Biochemist: A tyrosine on a loop stands out at this site on the target, an enoyl reductase-like protein from Afipia. The binder is a 76-residue helical miniprotein.

The target sequence is: MTRFDVASLTIEGLLERYAQLSIRQGAAADLVKTSLVNRLGDQIYEISKELKRRPDDRGRALMKLFDHPNVQVRLNAARSLMSVFPEEARQQIQAIANSGSYPQSIDAGLYLSSLDGELSDLLRR

The starting binder is: SFSHHEKAKKAKKVVEPFIEEGDVEALAKAIEEQGLDILELKIVNLMLEYLYLLRGSEEIKEAKELVEAIIKKLQQ

The two are predicted to dock like this:
Amino acid sequence: MTRFDVASLTIEGLLERYAQLSIRQGAAADLVKTSLVNRLGDQIYEISKELKRRPDDRGRALMKLFDHPNVQVRLNAARSLMSVFPEEARQQIQAIANSGSYPQSIDAGLYLSSLDGELSDLLRR
Amino acid sequence: SFSHHEKAKKAKKVVEPFIEEGDVEALAKAIEEQGLDILELKIVNLMLEYLYLLRGSEEIKEAKELVEAIIKKLQQ
């Protein structure tokens, strides 16, 4: 998918593509295919930017993905929404951190620590 | 979540000395000494990813490559 393709998609098409890419990203991460994880992350980010640009939505549609059965989709959607709906996003990320959904629960917990500056207890200097 | 809590604590023990010194060989030794399993190693790799976002140093990149190589070997 190219960047100019995202501008042509409906909101529903963007959500579907976002979910598909996120599922692939989770699988790539489990296999430690780091360059694929990063490339998929870039494409996911471009979709989030397009959803946030749309005047009457501003990214709100990503909240529909909070109920997606795949945990990587839920985590990505919540992280994308931190800049625009931080209370809702944080609640979702905390729920994932408290879940038994490995490894996304650990990823979510580390993400929250990084936001709060608490990584200095684990990751100093 | 609680089954992963103990694994995260073990991963933290391995990463903490690396945070202070950046010594990749010491990290490799700590991994061997603690006997980390694949899941614990994946947690170490997540911690190193967030550290790399903060610092971007060559030592962190080298550490991530080391941990990824160990995980891939164990998965064979």
């Amino acid at each position: 998918m190219t960047r100019f393709d995202v501008a042509s998609l409906t909101i529903e098409g963007l959500l579907e593509r976002y979910a598909q890419l996120s599922i692939r990203q989770g699988a790539a991460a489990d296999l430690v295919k780091t360059s694929l994880v990063n490339r998929l992350g870039d494409q996911i980010y471009e979709i989030s930017k397009e959803l946030k640009r749309r005047p009457d939505d501003r990214g709100r549609a990503l909240m529909k993905l909070f109920d997606h059965p795949n945990v990587q989709v839920r985590l990505n959607a919540a992280r994308s929404l931190m800049s625009v709906f931080p209370e809702e996003a944080r609640q979702q990320i905390q729920a994932i951190a408290n879940s038994g959904s490995y490894p996304q629960s650990i990823d979510a917990g580390l993400y929250l620590s990084s936001l709060d500056g608490e990584l200095s207890d684990l990751l100093r200097r | 979540s609680f089954s992963h809590h103990e694994k995260a604590k073990k991963a933290k023990k391995v990463v903490e000395p690396f945070i202070e010194e950046g010594d990749v060989e010491a990290l490799a030794k700590a991994i061997e000494e603690q006997g980390l399993d694949i899941l614990e190693l994946k947690i170490v790799n997540l911690m190193l990813e967030y550290l790399y976002l903060l610092r971007g140093s060559e030592e962190i990149k080298e550490a991530k490559e080391l941990v990824e190589a160990i995980i891939k070997k164990l998965q064979q």

How do they meet?

Structural biologist: Every structure and outcome here is computed rather than measured. That tyrosine, target Tyr102, touches binder His4, Leu39 and Ile43. The binder's third helix runs along target Ile106, Asp107 and Leu110, its first reaches target Leu122 and Leu123, and its fourth meets target Val32 and Thr34. Each mutant is compared with the parent, the best design so far.

Biochemist: What does His4→Asp do in the first helix?

Structural biologist: Predicted binding is unchanged. Aspartate still rests against target Tyr102 and adds a hydrogen bond to target Ser105, while binder Arg55 loses touch with target Arg125. The new bond brings no net gain, so His4 stays.

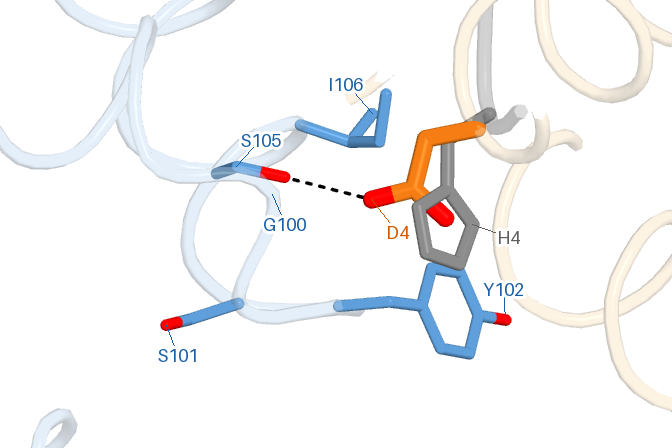
His4→Asp, with the old side chain gray, the new one orange, and target residues including Tyr102 and Ser105 blue. Throughout, dashed lines are the polar contacts of just the one model drawn; the description keeps to bonds found in a majority of the models.

Biochemist: And Leu51→Ala, in the third helix?

Structural biologist: It is predicted to be harmless. Leucine lies against target Leu123, which alanine hardly reaches, suggesting that this contact contributes little. The parent stays.

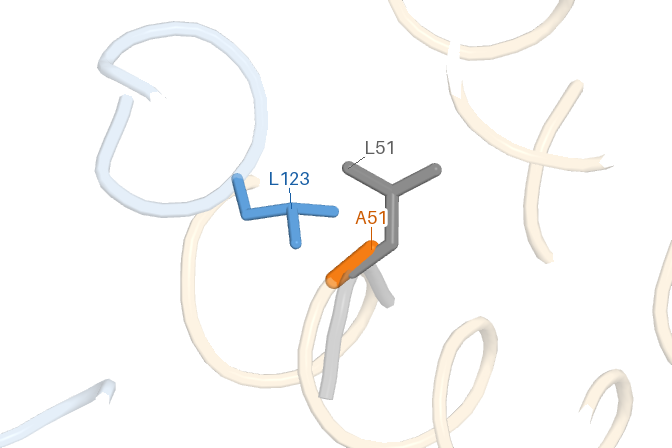
Leu51→Ala beside target Leu123.

Biochemist: What about Leu46→Phe + Glu68→Ala?

Structural biologist: Predicted binding is much weaker, and the mutant has no reliable placement. In the parent, Leu46 sits against target Ile106 and Asp107, while Glu68, in the fourth helix, touches target Val32 and hydrogen-bonds to Thr34. The ring may crowd the target helix, or the lost bond may matter; the pair cannot tell us which.

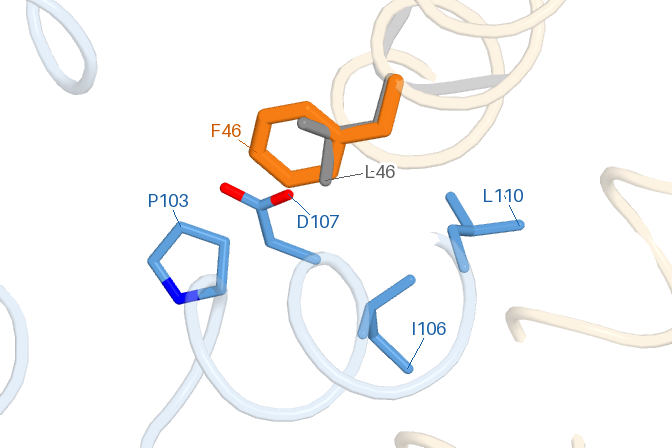
Leu46→Phe overlaid on the parent's pose, with target Pro103, Ile106, Asp107 and Leu110.

Biochemist: How does Met47→Asn fare?

Structural biologist: It is predicted to bind far worse, with no dependable bound structure. Met47, midway along the third helix, leans on target Leu110. A shorter, polar amide is probably a poor partner for that leucine.

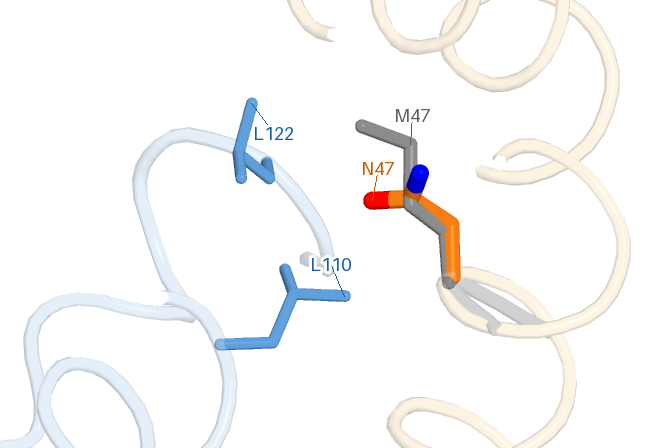
Met47→Asn on the parent's pose, near target Leu110 and Leu122.

Biochemist: And Met47→Pro at the same position?

Structural biologist: Predicted binding is again sharply reduced, and the arrangement is uncertain. Proline lacks methionine's reach toward target Leu110 and cannot donate a backbone hydrogen bond, so it may also distort the helix. Methionine remains.

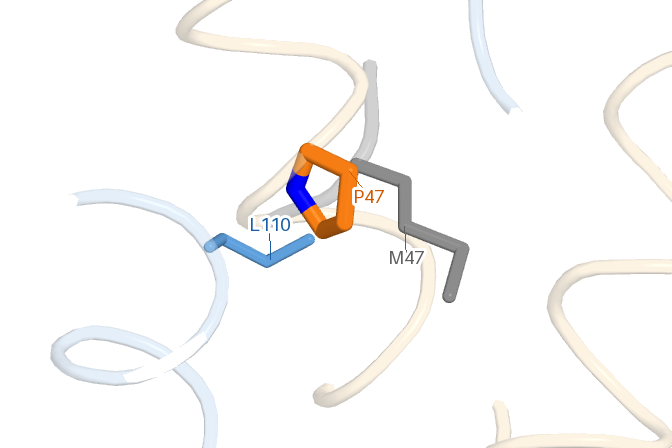
Met47→Pro on the parent's pose, beside target Leu110.

Biochemist: What happens with Lys42→Ile + Leu51→Ile?

Structural biologist: The pair is predicted to be very harmful, and no convincing complex emerges. The parent's Lys42, also in the third helix, hydrogen-bonds to the backbone of target Asp30, which an isoleucine side chain cannot do. That is a plausible cause, though the change facing target Leu123 comes with it.

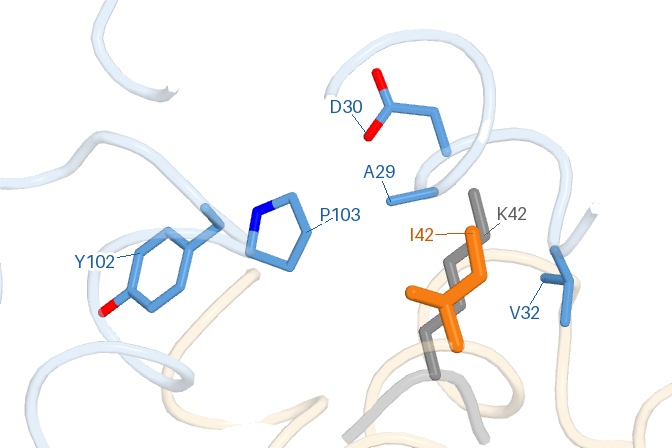
Lys42→Ile with target Asp30, Val32, Tyr102 and Pro103.

Biochemist: And Met47→Gln + Tyr50→Leu?

Structural biologist: This mutant is predicted to bind much worse and cannot be placed reliably. Binder Tyr50 hydrogen-bonds to target Arg79 and Asp107, including the aspartate's backbone, and nestles against target Leu110 and Tyr111. Leucine lacks its hydroxyl and ring, while glutamine makes position 47 more polar. Either could hurt.

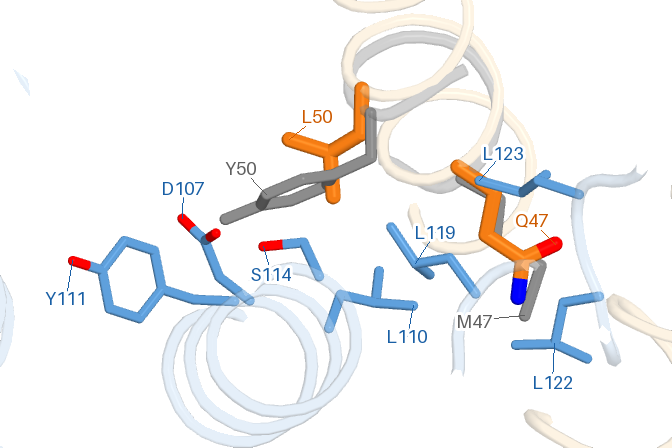
Met47→Gln + Tyr50→Leu on the parent's pose, with target Asp107, Leu110 and Tyr111.

Biochemist: What comes of Leu46→Met + Arg55→Glu?

Structural biologist: Predicted binding is about the same. Met46 keeps leucine's partners and adds target Pro103, whereas Glu55 gives up target Arg125 and finds no lasting replacement. Binder Lys12 and Met47 gain contacts around target Leu122 and Leu123, while binder Ile19 and Leu54 lose some there. Neither mutation is kept.

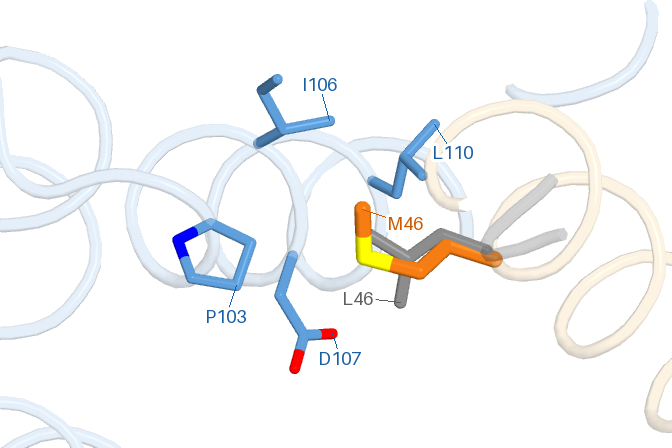
Leu46→Met among target Pro103, Ile106, Asp107 and Leu110.

Biochemist: Back in the first helix, what about Lys12→Arg?

Structural biologist: Predicted binding is unchanged, and so is the parent. Arginine does not maintain lysine's contact with target Leu122, and binder Leu54 and Arg55 let go of target Leu123 and Arg125. These contacts appear dispensable.

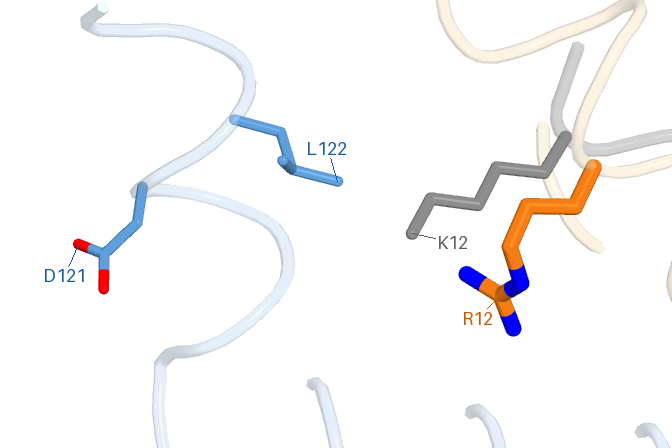
Lys12→Arg near target Asp121 and Leu122.

Biochemist: And Arg55→Ile?

Structural biologist: It is predicted to be neutral and is not adopted. This residue, late in the third helix, trades target Arg125 for Leu123. A hydrophobic pairing looks more natural than neighbouring positive charges, yet it yields no clear advantage.

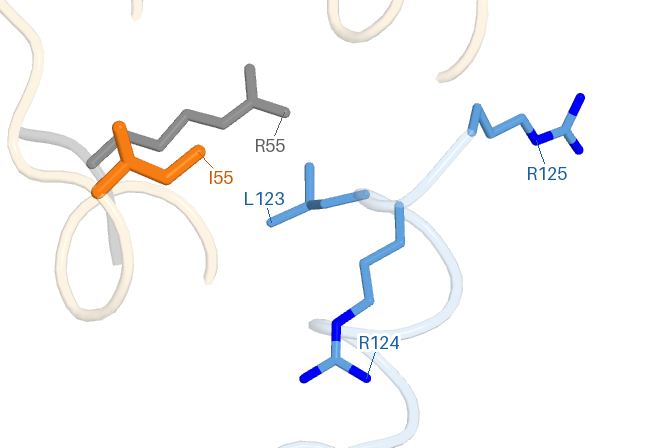
Arg55→Ile with target Leu123, Arg124 and Arg125.

Biochemist: What does Leu51→Ile do alone?

Structural biologist: Predicted binding holds level, so Leu51 stays. Isoleucine still meets target Leu123, although binder Ile19 and Arg55 slip off target Leu122 and Arg125. This points to Lys42→Ile as the likely source of harm in the earlier pair.

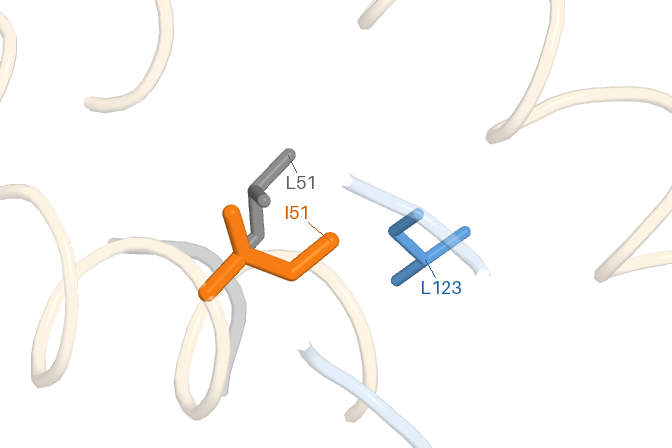
Leu51→Ile beside target Leu123.

Biochemist: How about Leu39→Glu, early in the third helix?

Structural biologist: Predicted binding is improved, and this becomes the parent. Like leucine, glutamate lies against target Tyr102 and hydrogen-bonds to it through the binder backbone. Elsewhere, binder Leu54 and Arg55 lose target Leu123 and Arg125, so the contacts do not explain the gain. Perhaps a negative charge suits the start of the helix.

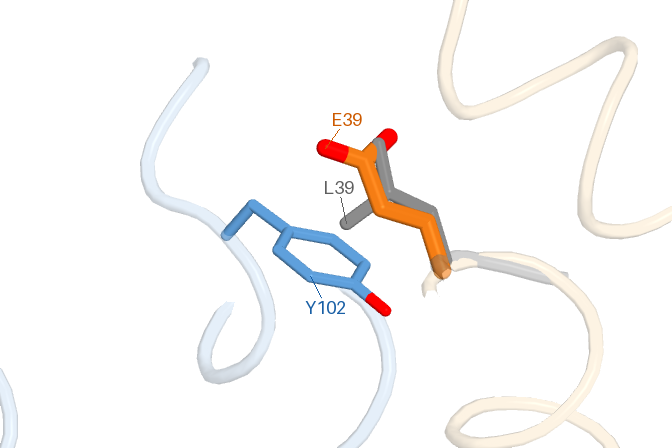
Leu39→Glu beside target Tyr102.

Biochemist: What does Leu46→Glu do to that parent?

Structural biologist: Predicted binding is greatly reduced, with no trustworthy placement. Leucine touches target Ile106 and Asp107, so glutamate would bring a carboxylate beside a hydrophobic side chain and another acid. Repulsion and the cost of burying charge would fit the earlier tolerance of neutral methionine.

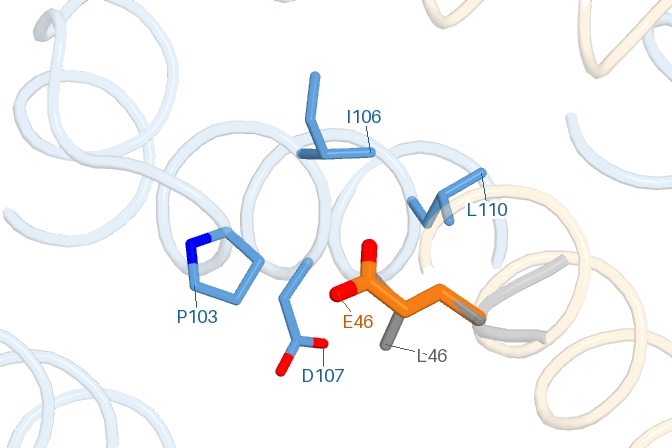
Leu46→Glu on the parent's pose, with target Ile106 and Asp107.

Biochemist: And Tyr50→Leu by itself?

Structural biologist: It is predicted to bind far worse, leaving the complex ill defined even with Met47 intact. Leucine cannot reproduce the hydrogen bonds to target Arg79 and Asp107, and probably covers less of target Leu110, Tyr111 and Ser114. Hydrophobicity alone seems insufficient here.

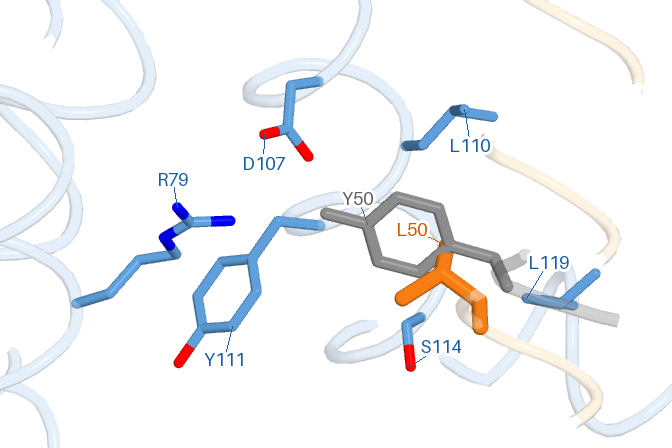
Tyr50→Leu with target Arg79, Asp107, Leu110, Tyr111 and Ser114.

Biochemist: What about Glu39→Trp?

Structural biologist: Predicted binding is much weaker, so Glu39 stays. Tryptophan retains both the backbone hydrogen bond and the packing with target Tyr102, while binder Glu68 loses target Val32. That hardly accounts for so large a drop. Since leucine is tolerated, the ring's bulk is a possible cause.

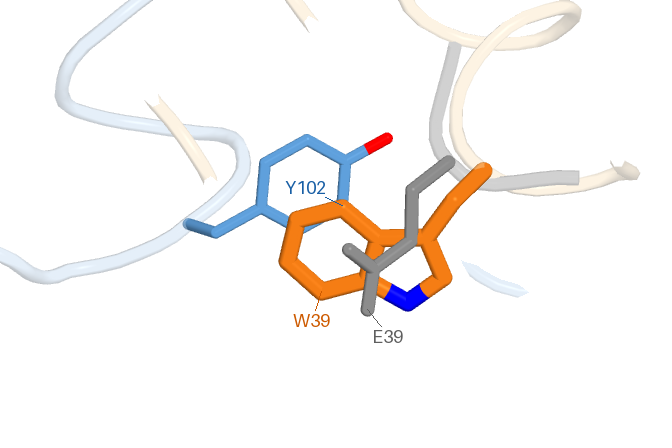
Glu39→Trp beside target Tyr102.

Biochemist: In the fourth helix, how does Lys72→His fare?

Structural biologist: It is predicted to bind better, and His72 joins Glu39 in the parent. Lysine only grazes target Val32, whereas histidine settles against it and hydrogen-bonds to its backbone. Binder Lys42 also gains that valine, though binder Lys12 loses target Leu122. The compact ring probably fits this loop better than a long, flexible chain.

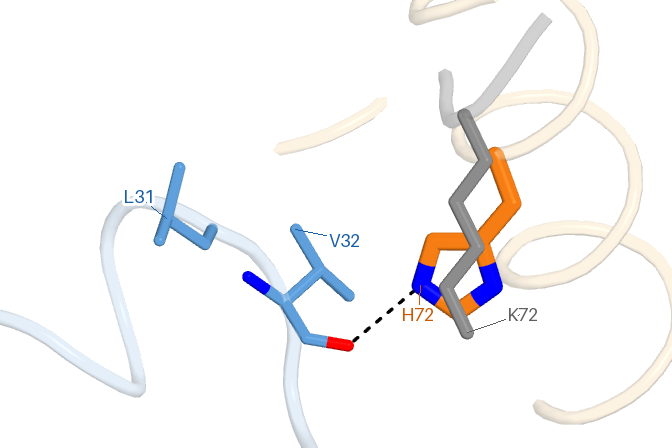
Lys72→His with target Leu31 and Val32.

Biochemist: And Tyr50→Arg + Glu68→Asn?

Structural biologist: Together they are predicted to be very harmful, giving no reliable complex. Arginine might pair with target Asp107, but it removes the ring and brings positive charge near target Arg79. The shorter asparagine may miss target Val32 and Thr34. Their effects cannot be separated.

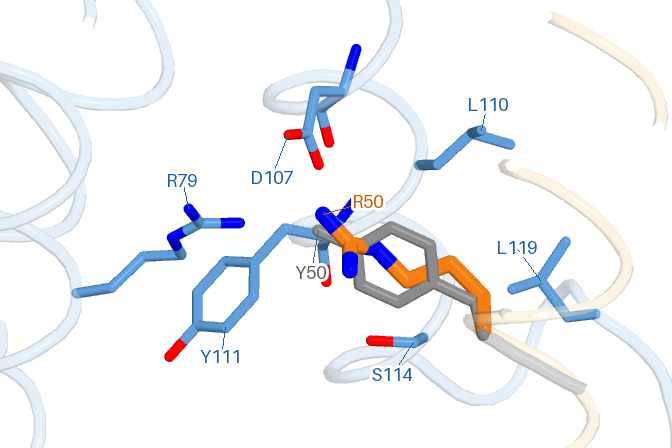
Tyr50→Arg on the parent's pose, with target Arg79, Asp107 and Tyr111.

Biochemist: What happens with Arg55→Gly + Gln75→Met?

Structural biologist: Predicted binding is stronger, and both are carried forward. Gln75, in the fourth helix, merely brushes target Asp30, Leu31 and Val32; methionine makes a hydrophobic contact with that leucine. Arg55 has no steady partner in the parent, and glycine scarcely reaches target Leu123. Binder Glu16 and Leu51 also gain target Leu122. The methionine contact is an attractive explanation, but neither mutation appears alone.

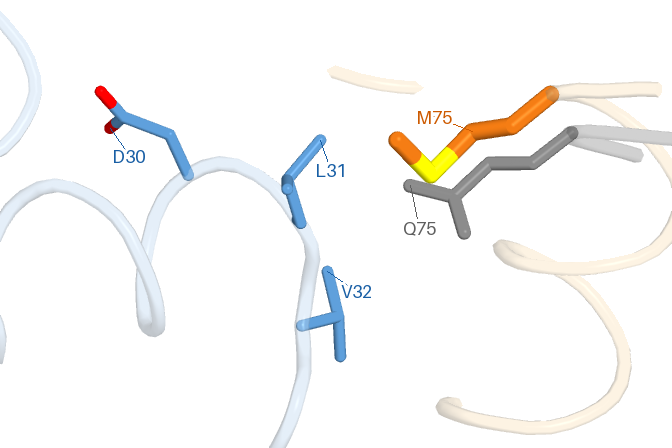
Gln75→Met with target Asp30, Leu31 and Val32.

Biochemist: And Leu54→Ile, in the third helix?

Structural biologist: Predicted binding is essentially unchanged, so Leu54 remains. Either isomer rests on target Leu119. Binder Glu16 and Ile19 lose target Leu122, and binder Tyr50 loses target Leu119, at no evident cost.

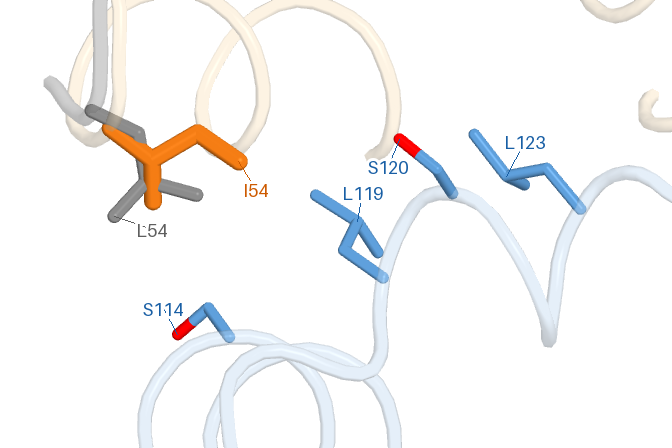
Leu54→Ile among target Ser114, Leu119, Ser120 and Leu123.

Biochemist: Which design comes out best overall?

Structural biologist: The one carrying Leu39→Glu + Arg55→Gly + Lys72→His + Gln75→Met. It is predicted to bind far better than the start, with a confidently modelled interface.

Its sequence is: SFSHHEKAKKAKKVVEPFIEEGDVEALAKAIEEQGLDIEELKIVNLMLEYLYLLGGSEEIKEAKELVEAIIHKLMQ

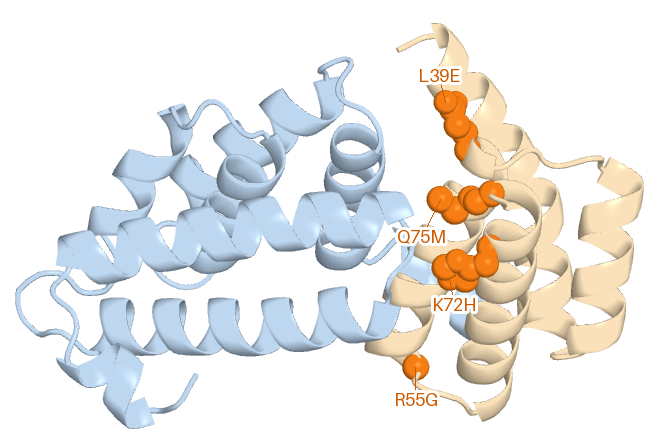
The final complex, with the target pale blue, the binder pale orange, and side chains that differ from the start as orange spheres.

Biochemist: So what does this target want from a binder?

Structural biologist: The predictions favor a third helix with tyrosine at 50, bonding to target Arg79 and Asp107, and methionine at 47 against target Leu110. They favor leucine or methionine at 46, glutamate at 39 beside target Tyr102, and probably lysine at 42 for the backbone of target Asp30. In the fourth helix, histidine at 72 suits target Val32, and methionine at 75 may suit target Leu31. Keeping binder Glu68 for target Thr34 is prudent, though its own contribution is unresolved.

Binder positions 4, 12, 51, 54 and 55 tolerate the substitutions tried. The predictions argue against asparagine or proline at 47, glutamate at 46, tryptophan at 39, and giving up the tyrosine at 50.